# Side-chain swaps in a minibinder against Acinetobacter tautomerase

The target was a tautomerase from Acinetobacter.

Target sequence: MPFVNVKVTGGNEAPTIEQKKQIINGITQLLVTVLNKNPATTMVIIDEVEMDNWGVAGKTTTERRLEAQK

Starting binder sequence: SLSDKMKKLAEKGDKENGDEVDIIEIEIPIEAVPYQEEIEAKIAAAFAAGKLTATVEPKPGATVTVTANSPSVAKAAVLFLRFIMNILREKANQ

Backbone model:
């Protein structure tokens, strides 16, 4: 039973609803083709993580982006 | 966390196949998309060397992590990474 969790940047940079459908369907089909997994039991979760909720090296992605502009 | 609860449920429910549950976690911040080729190559190399977790940071804030719970799943995760990044790159061009 495959479980796939994908974390991507949220907000204006997040995938569109159509892109999310493509990701979920495409990952499910790749699991069938490559590993012969049952698509009926495949779970794919896409987490949109806002830049303010995504920290790297002690700073938010928002902070890191602003610092890169200076 | 919800992700931890989902992992436990997936592990419990996969006995019908006689195999353990397959777990793949992928983290792709938007800053990583321009470095797709480097990231794919380094993650593929890590999994070929027998690792089950691979982290690549081409620059600060562009850290990609891929975690798998078996070698066969890890090899497949590189294909998932490529597929996802191709879709995200398409949005960046719009």

All structures and outcomes described here were computed, and none was measured in an experiment.

1. The first mutant carried I30Q, in a binder loop where Ile30 lay against the target's Thr9 and Glu13 and hydrogen-bonded to Thr9 through its backbone. Predicted binding was far weaker, so the starting design remained the baseline. Gln30 held no steady contact, the binder shifted, and its Lys91 left the target's Glu13 and Ala14. The loop probably needed a nonpolar surface here to stay seated, which a flexible amide supplied poorly.

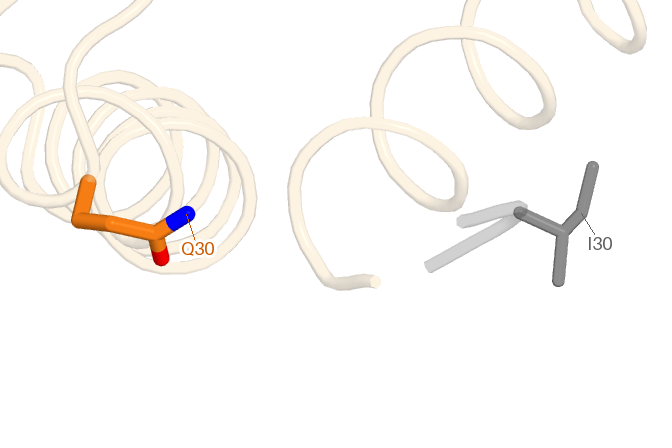
The I30Q swap, with the old binder laid onto the new pose, the old side chain gray and the new orange; target residues, blue elsewhere, were too distant to draw. These views use one predicted model apiece and draw its polar contacts as dashes; the text counts only contacts that most of the models share.

2. F80I changed the binder's third helix, where Phe80 rested on the target's helical residues Leu30 and Leu31. The mutant was predicted to bind more strongly and became the baseline. Ile80 kept both neighbours and also reached the target's Ile27, suggesting that a compact, branched side chain fitted this aliphatic surface better than a flat ring.

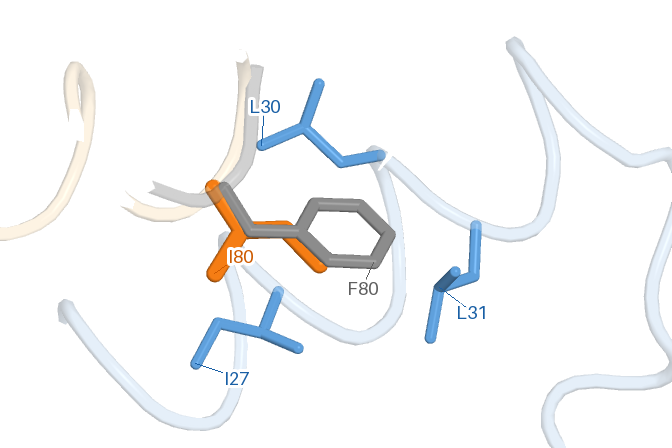
F80I with the target's Ile27, Leu30 and Leu31.

3. P60Y replaced a binder loop proline that touched the target's Arg64 and Ala68. Predicted binding hardly moved, and the swap was dropped. Tyr60 stayed against Arg64 and hydrogen-bonded to the target's Glu67, while binder Ile80 lost contact with target Leu30. A bond to a charged side chain may have offered little over the bonds both partners could make with water.

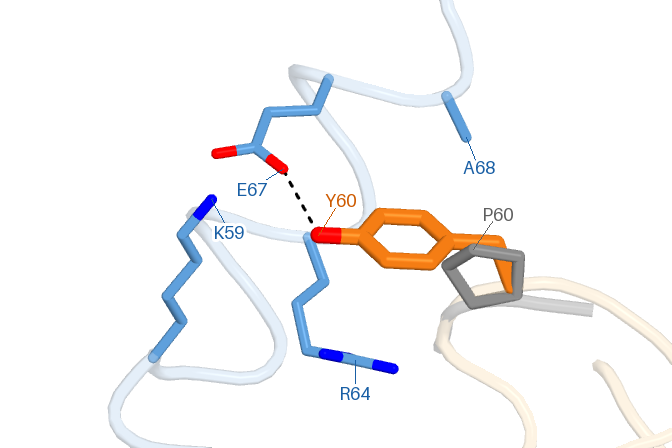
P60Y beside the target's Lys59, Arg64, Glu67 and Ala68.

4. I24V shortened a residue in the binder's first strand, where Ile24 made backbone hydrogen bonds with the target's Phe3 and Asn5 and leaned on its Val4. Modelled binding was about the same, so Ile24 stayed. Valine preserved all of these contacts. Both residues are beta-branched and suit a strand, which probably made the extra methyl group dispensable.

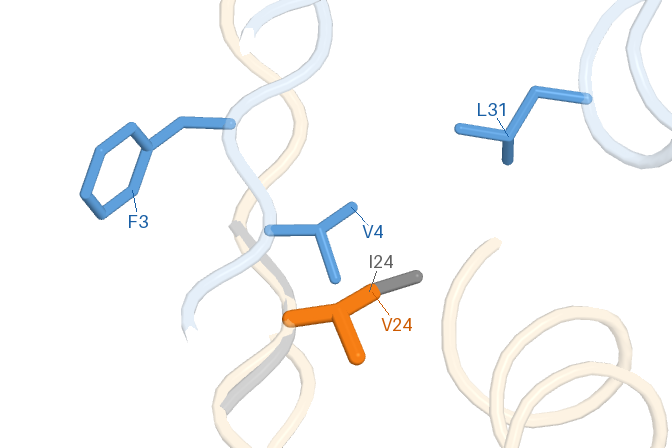
I24V with the target's Phe3, Val4 and Leu31.

5. D14A removed a charge from the binder's first helix, where Asp14 had no lasting contact with the target. Stronger predicted binding followed, and the swap joined F80I in the baseline. Ala14 only grazed the target's Met1, but along the same helix Ser3 now met target Ile45, and Met6 met target Met43 and Ile45. Some contacts elsewhere disappeared, including a salt bridge from binder Glu57 to target Arg64. Alanine favors a helix more than aspartate does, so the benefit may have been indirect, through a better-seated helix.

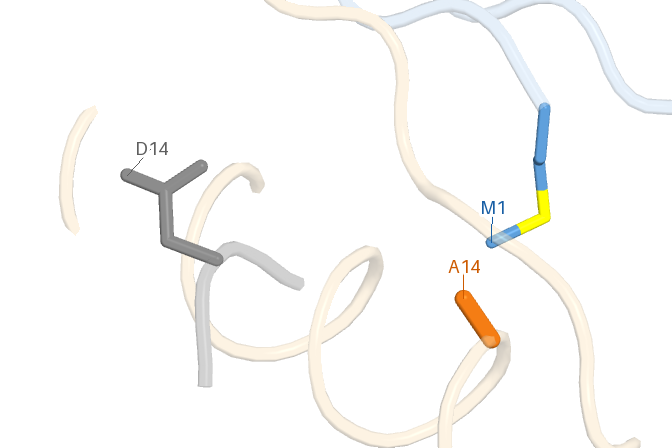
D14A near the target's Met1, with the old binder laid onto the new pose.

6. L2R put a charge at the start of the binder's first helix, where Leu2 brushed the target's Ile45. The prediction for binding was essentially unchanged, and the baseline stood. Arg2 found no steady partner, which suggested that the leucine's glancing contact had contributed little.

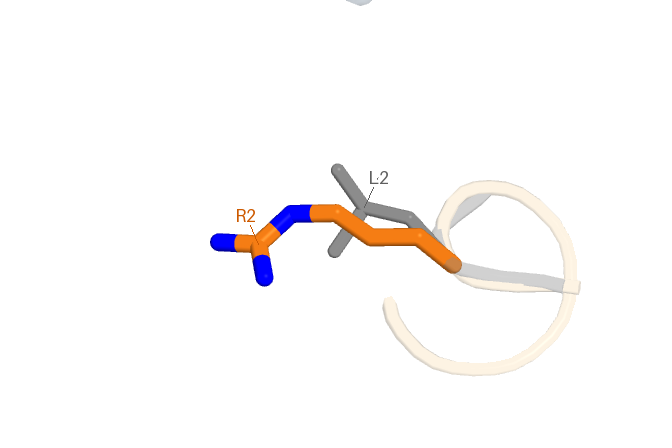
L2R, with no target residue near enough to draw.

7. G61A added a methyl group to a binder loop, at a glycine in faint contact with the target's Val56 and Arg64. With predicted binding level, the swap was not kept. Ala61 settled against Val56, but so small a nonpolar contact was probably worth little.

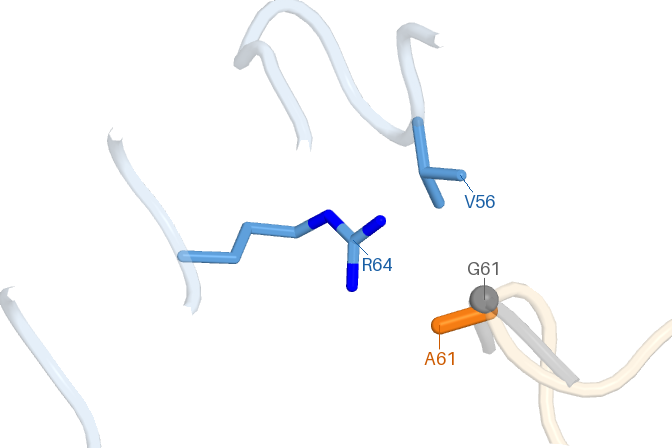
G61A with the target's Val56 and Arg64.

8. L88Y enlarged a residue late in the binder's third helix, where Leu88 sat against Pro15 in a target loop. Binding was predicted to be weaker, and leucine stayed. Tyr88 still touched Pro15, reached the target's Val8 and hydrogen-bonded to the backbone of its Thr9. These added contacts did not explain the loss, though accommodating a bulky ring and its hydroxyl may have carried a cost.

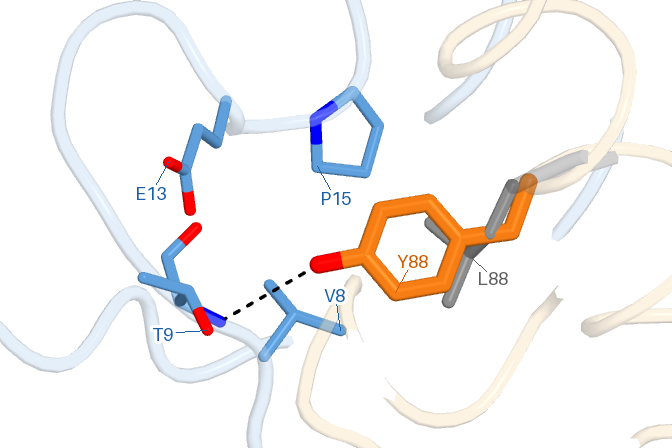
L88Y among the target's Val8, Thr9, Glu13 and Pro15.

9. D22W altered the binder's first strand. Asp22 paired its backbone with the target's Met1 and Phe3, touched Pro2 and formed a salt bridge with target Lys37. This mutant came out far weaker in predicted binding and was set aside. Trp22 kept the backbone pairing and lay against the target's Pro2, Leu35 and Lys37, but the salt bridge and a side-chain hydrogen bond to the Met1 backbone were gone. Binder Glu31 also lost its salt bridge to target Arg64. Nonpolar bulk apparently could not replace a well-placed carboxylate.

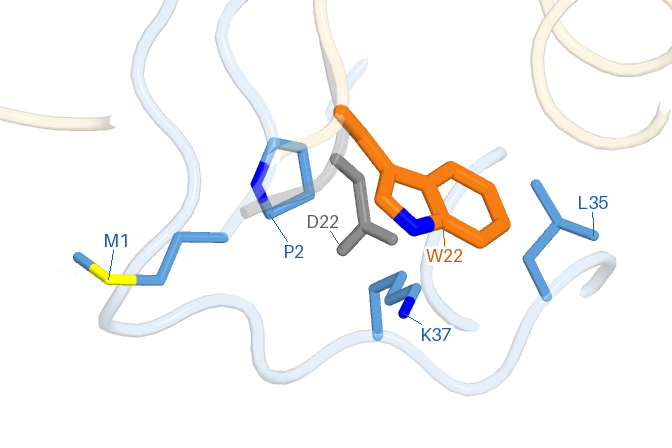
D22W with the target's Met1, Pro2, Leu35 and Lys37.

10. S3K lengthened a side chain in the binder's first helix, where Ser3 touched the target's Ile45. Computed binding was neither stronger nor weaker to any clear degree, so serine remained. Lys3 lay against the target's Phe3 and Asn5 instead, probably trading one modest contact with the sheet for another.

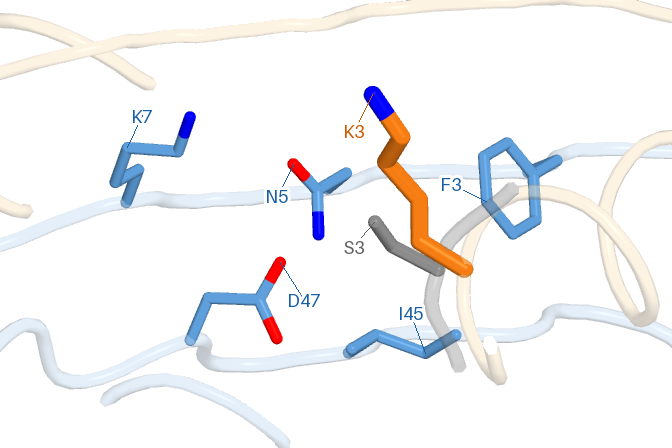
S3K with the target's Phe3, Asn5, Lys7, Ile45 and Asp47.

11. I30Y placed a ring in the binder loop where Ile30 contacted the target's Thr9 and Glu13. Predicted binding grew stronger, and the swap was carried forward with F80I and D14A. Tyr30 kept the backbone hydrogen bond to Thr9 and the contact with Glu13, although its side chain no longer rested on Thr9. The contacts alone did not account for the gain. A broad, rigid ring may have covered the nonpolar stem of Glu13 more effectively than either isoleucine or glutamine.

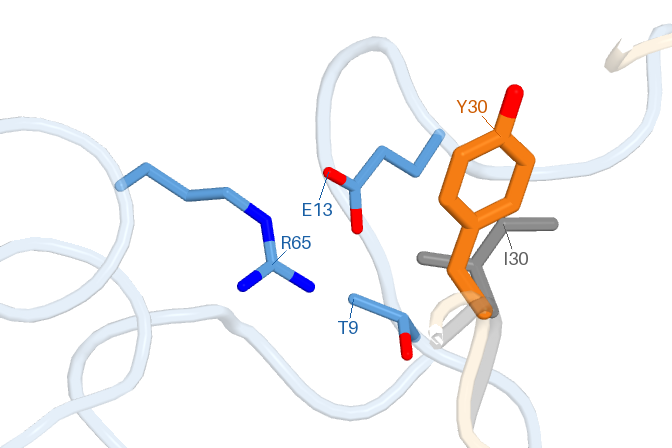
I30Y with the target's Thr9, Glu13 and Arg65.

12. L88I moved the branch point of the binder leucine that rested on the target's Pro15. It made no appreciable difference to predicted binding and was not adopted. Ile88 only skimmed the target's Val8. Taken with the tyrosine mutant, this suggested that moderate size and aliphatic character mattered more here than the Pro15 contact itself.

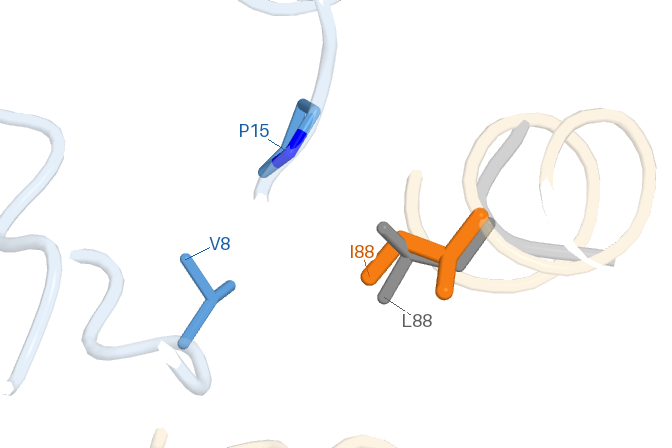
L88I with the target's Val8 and Pro15.

13. G61S returned to the binder loop glycine that lightly touched the target's Val56 and Arg64. Expected binding stayed close to that of the baseline, which kept its glycine. Ser61 met Val56 and hydrogen-bonded to Arg64. As with alanine, the added contact seemed too peripheral to matter, or was perhaps offset by the loss of glycine's backbone freedom.

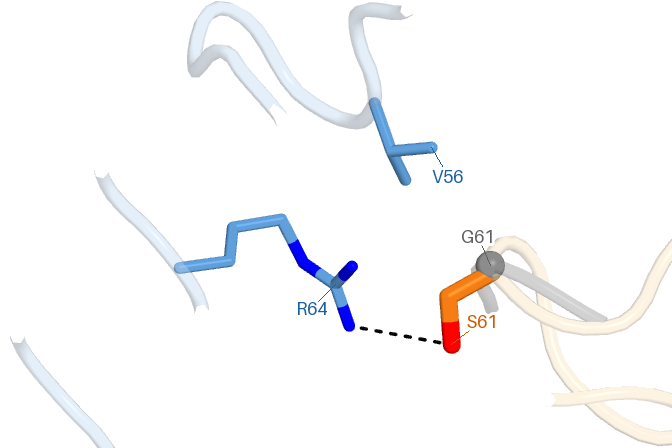
G61S beside the target's Val56 and Arg64.

14. I24H brought a polar ring into the binder's first strand, where Ile24 paired with the target's Phe3 and Asn5 and lay on its Val4. The result was weaker predicted binding, and isoleucine was retained. His24 made the same contacts, but nearby binder Asp22 lost its side-chain bond to target Met1 and its close fit against Pro2 and Lys37. Unlike valine, histidine probably suited this nonpolar site poorly and unsettled the neighbouring stretch of strand.

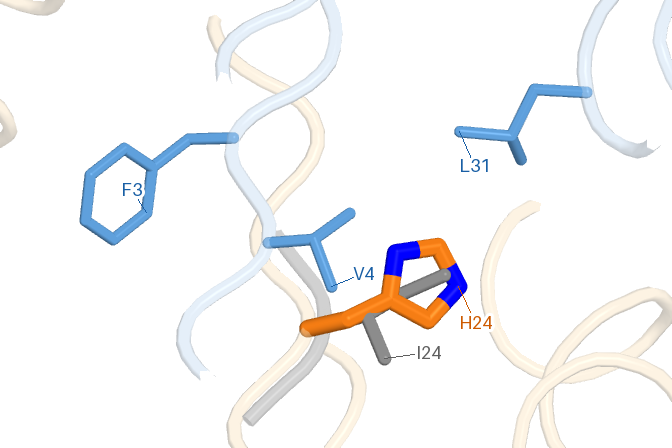
I24H with the target's Phe3, Val4 and Leu31.

15. Y30F removed the hydroxyl from binder Tyr30, which lay on the target's Glu13 and bonded through its backbone to Thr9. Predicted binding held steady, and the baseline kept tyrosine. Phe30 reproduced both interactions, so the advantage over isoleucine most likely came from the aromatic ring.

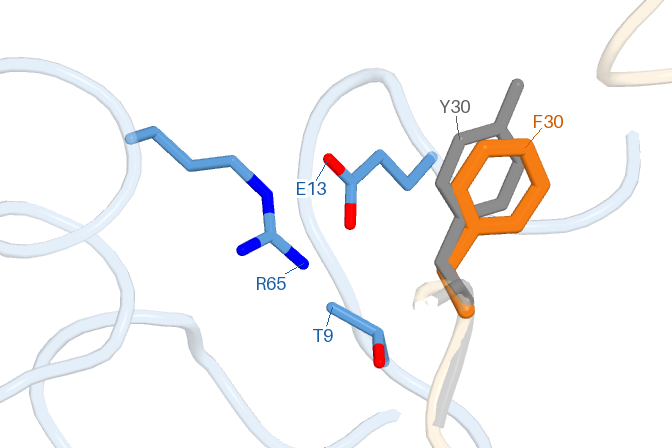
Y30F with the target's Thr9, Glu13 and Arg65.

16. E27D shortened an acidic side chain in the binder's first strand, where Glu27 ran alongside the target's Lys7. The mutant roughly matched the baseline in modelled binding and was not taken further. Asp27 still touched Lys7, suggesting that the reach of the acid was unimportant.

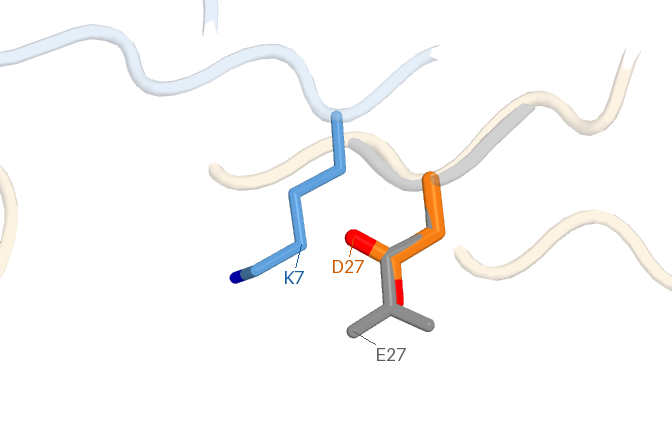
E27D beside the target's Lys7.

17. A76M extended a residue in the binder's third helix, where Ala76 touched the target's Leu35. Little changed in predicted binding, so alanine stayed. Met76 spread across the target's Leu30, Leu31, Val34 and Leu35, while binder Ile80 lost its hold on Leu30 and Leu31. The methionine seemed mainly to take over surface that its neighbour had already covered.

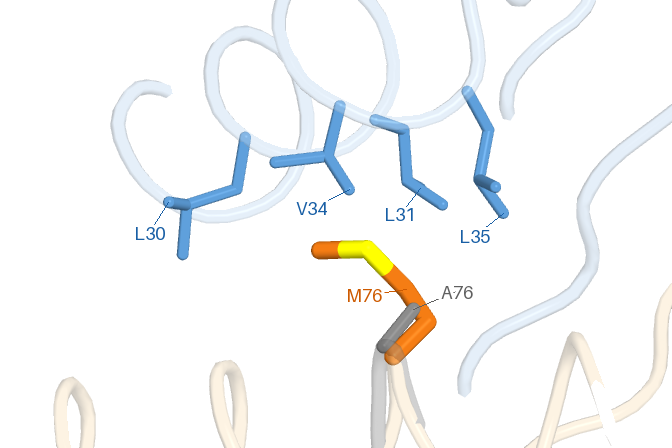
A76M with the target's Leu30, Leu31, Val34 and Leu35.

The best design overall was mutant 11, which combined D14A, I30Y and F80I. Its predicted binding was far stronger than that of the starting design, and its interface was modelled with confidence.

Final binder sequence: SLSDKMKKLAEKGAKENGDEVDIIEIEIPYEAVPYQEEIEAKIAAAFAAGKLTATVEPKPGATVTVTANSPSVAKAAVLILRFIMNILREKANQ

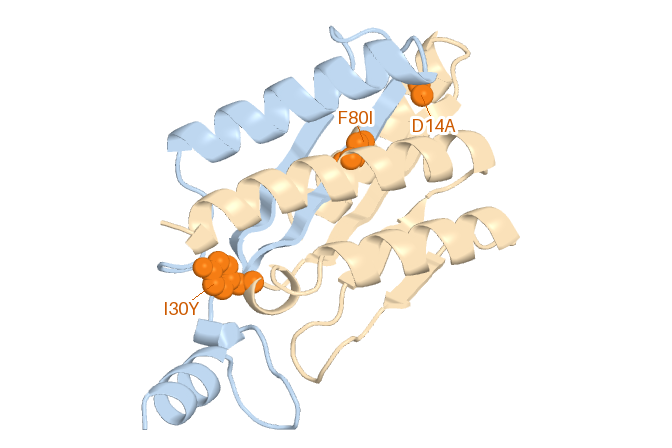
The final complex, with the target pale blue, the binder pale orange and the side chains changed by D14A, I30Y and F80I as orange spheres.

The predictions favored a binder that paired a strand with the target's first strand and laid a helix along the nonpolar face of a target helix. Binder Glu20, Asp22, Ile24, Ile26 and Ile28 supplied backbone hydrogen bonds to the target from Met1 to Lys7. Within that strand, the preferred side chains were aspartate at position 22, facing target Lys37, and isoleucine or valine at 24. In the following loop, position 30 did best with an aromatic ring against target Glu13.

On the binder's third helix, Ala76, Leu79, Ile80, Phe83, Ile84 and Ile87 covered the target helix from Gln19 to Leu35. The predictions favored isoleucine over phenylalanine at 80, a medium aliphatic residue at 88 and, in the first helix, alanine over aspartate at 14. They argued against tryptophan at binder position 22, histidine at 24, glutamine at 30 and tyrosine at 88. Swaps at binder positions 2, 3, 27, 60, 61 and 76 brought no clear predicted gain, even when they added contacts.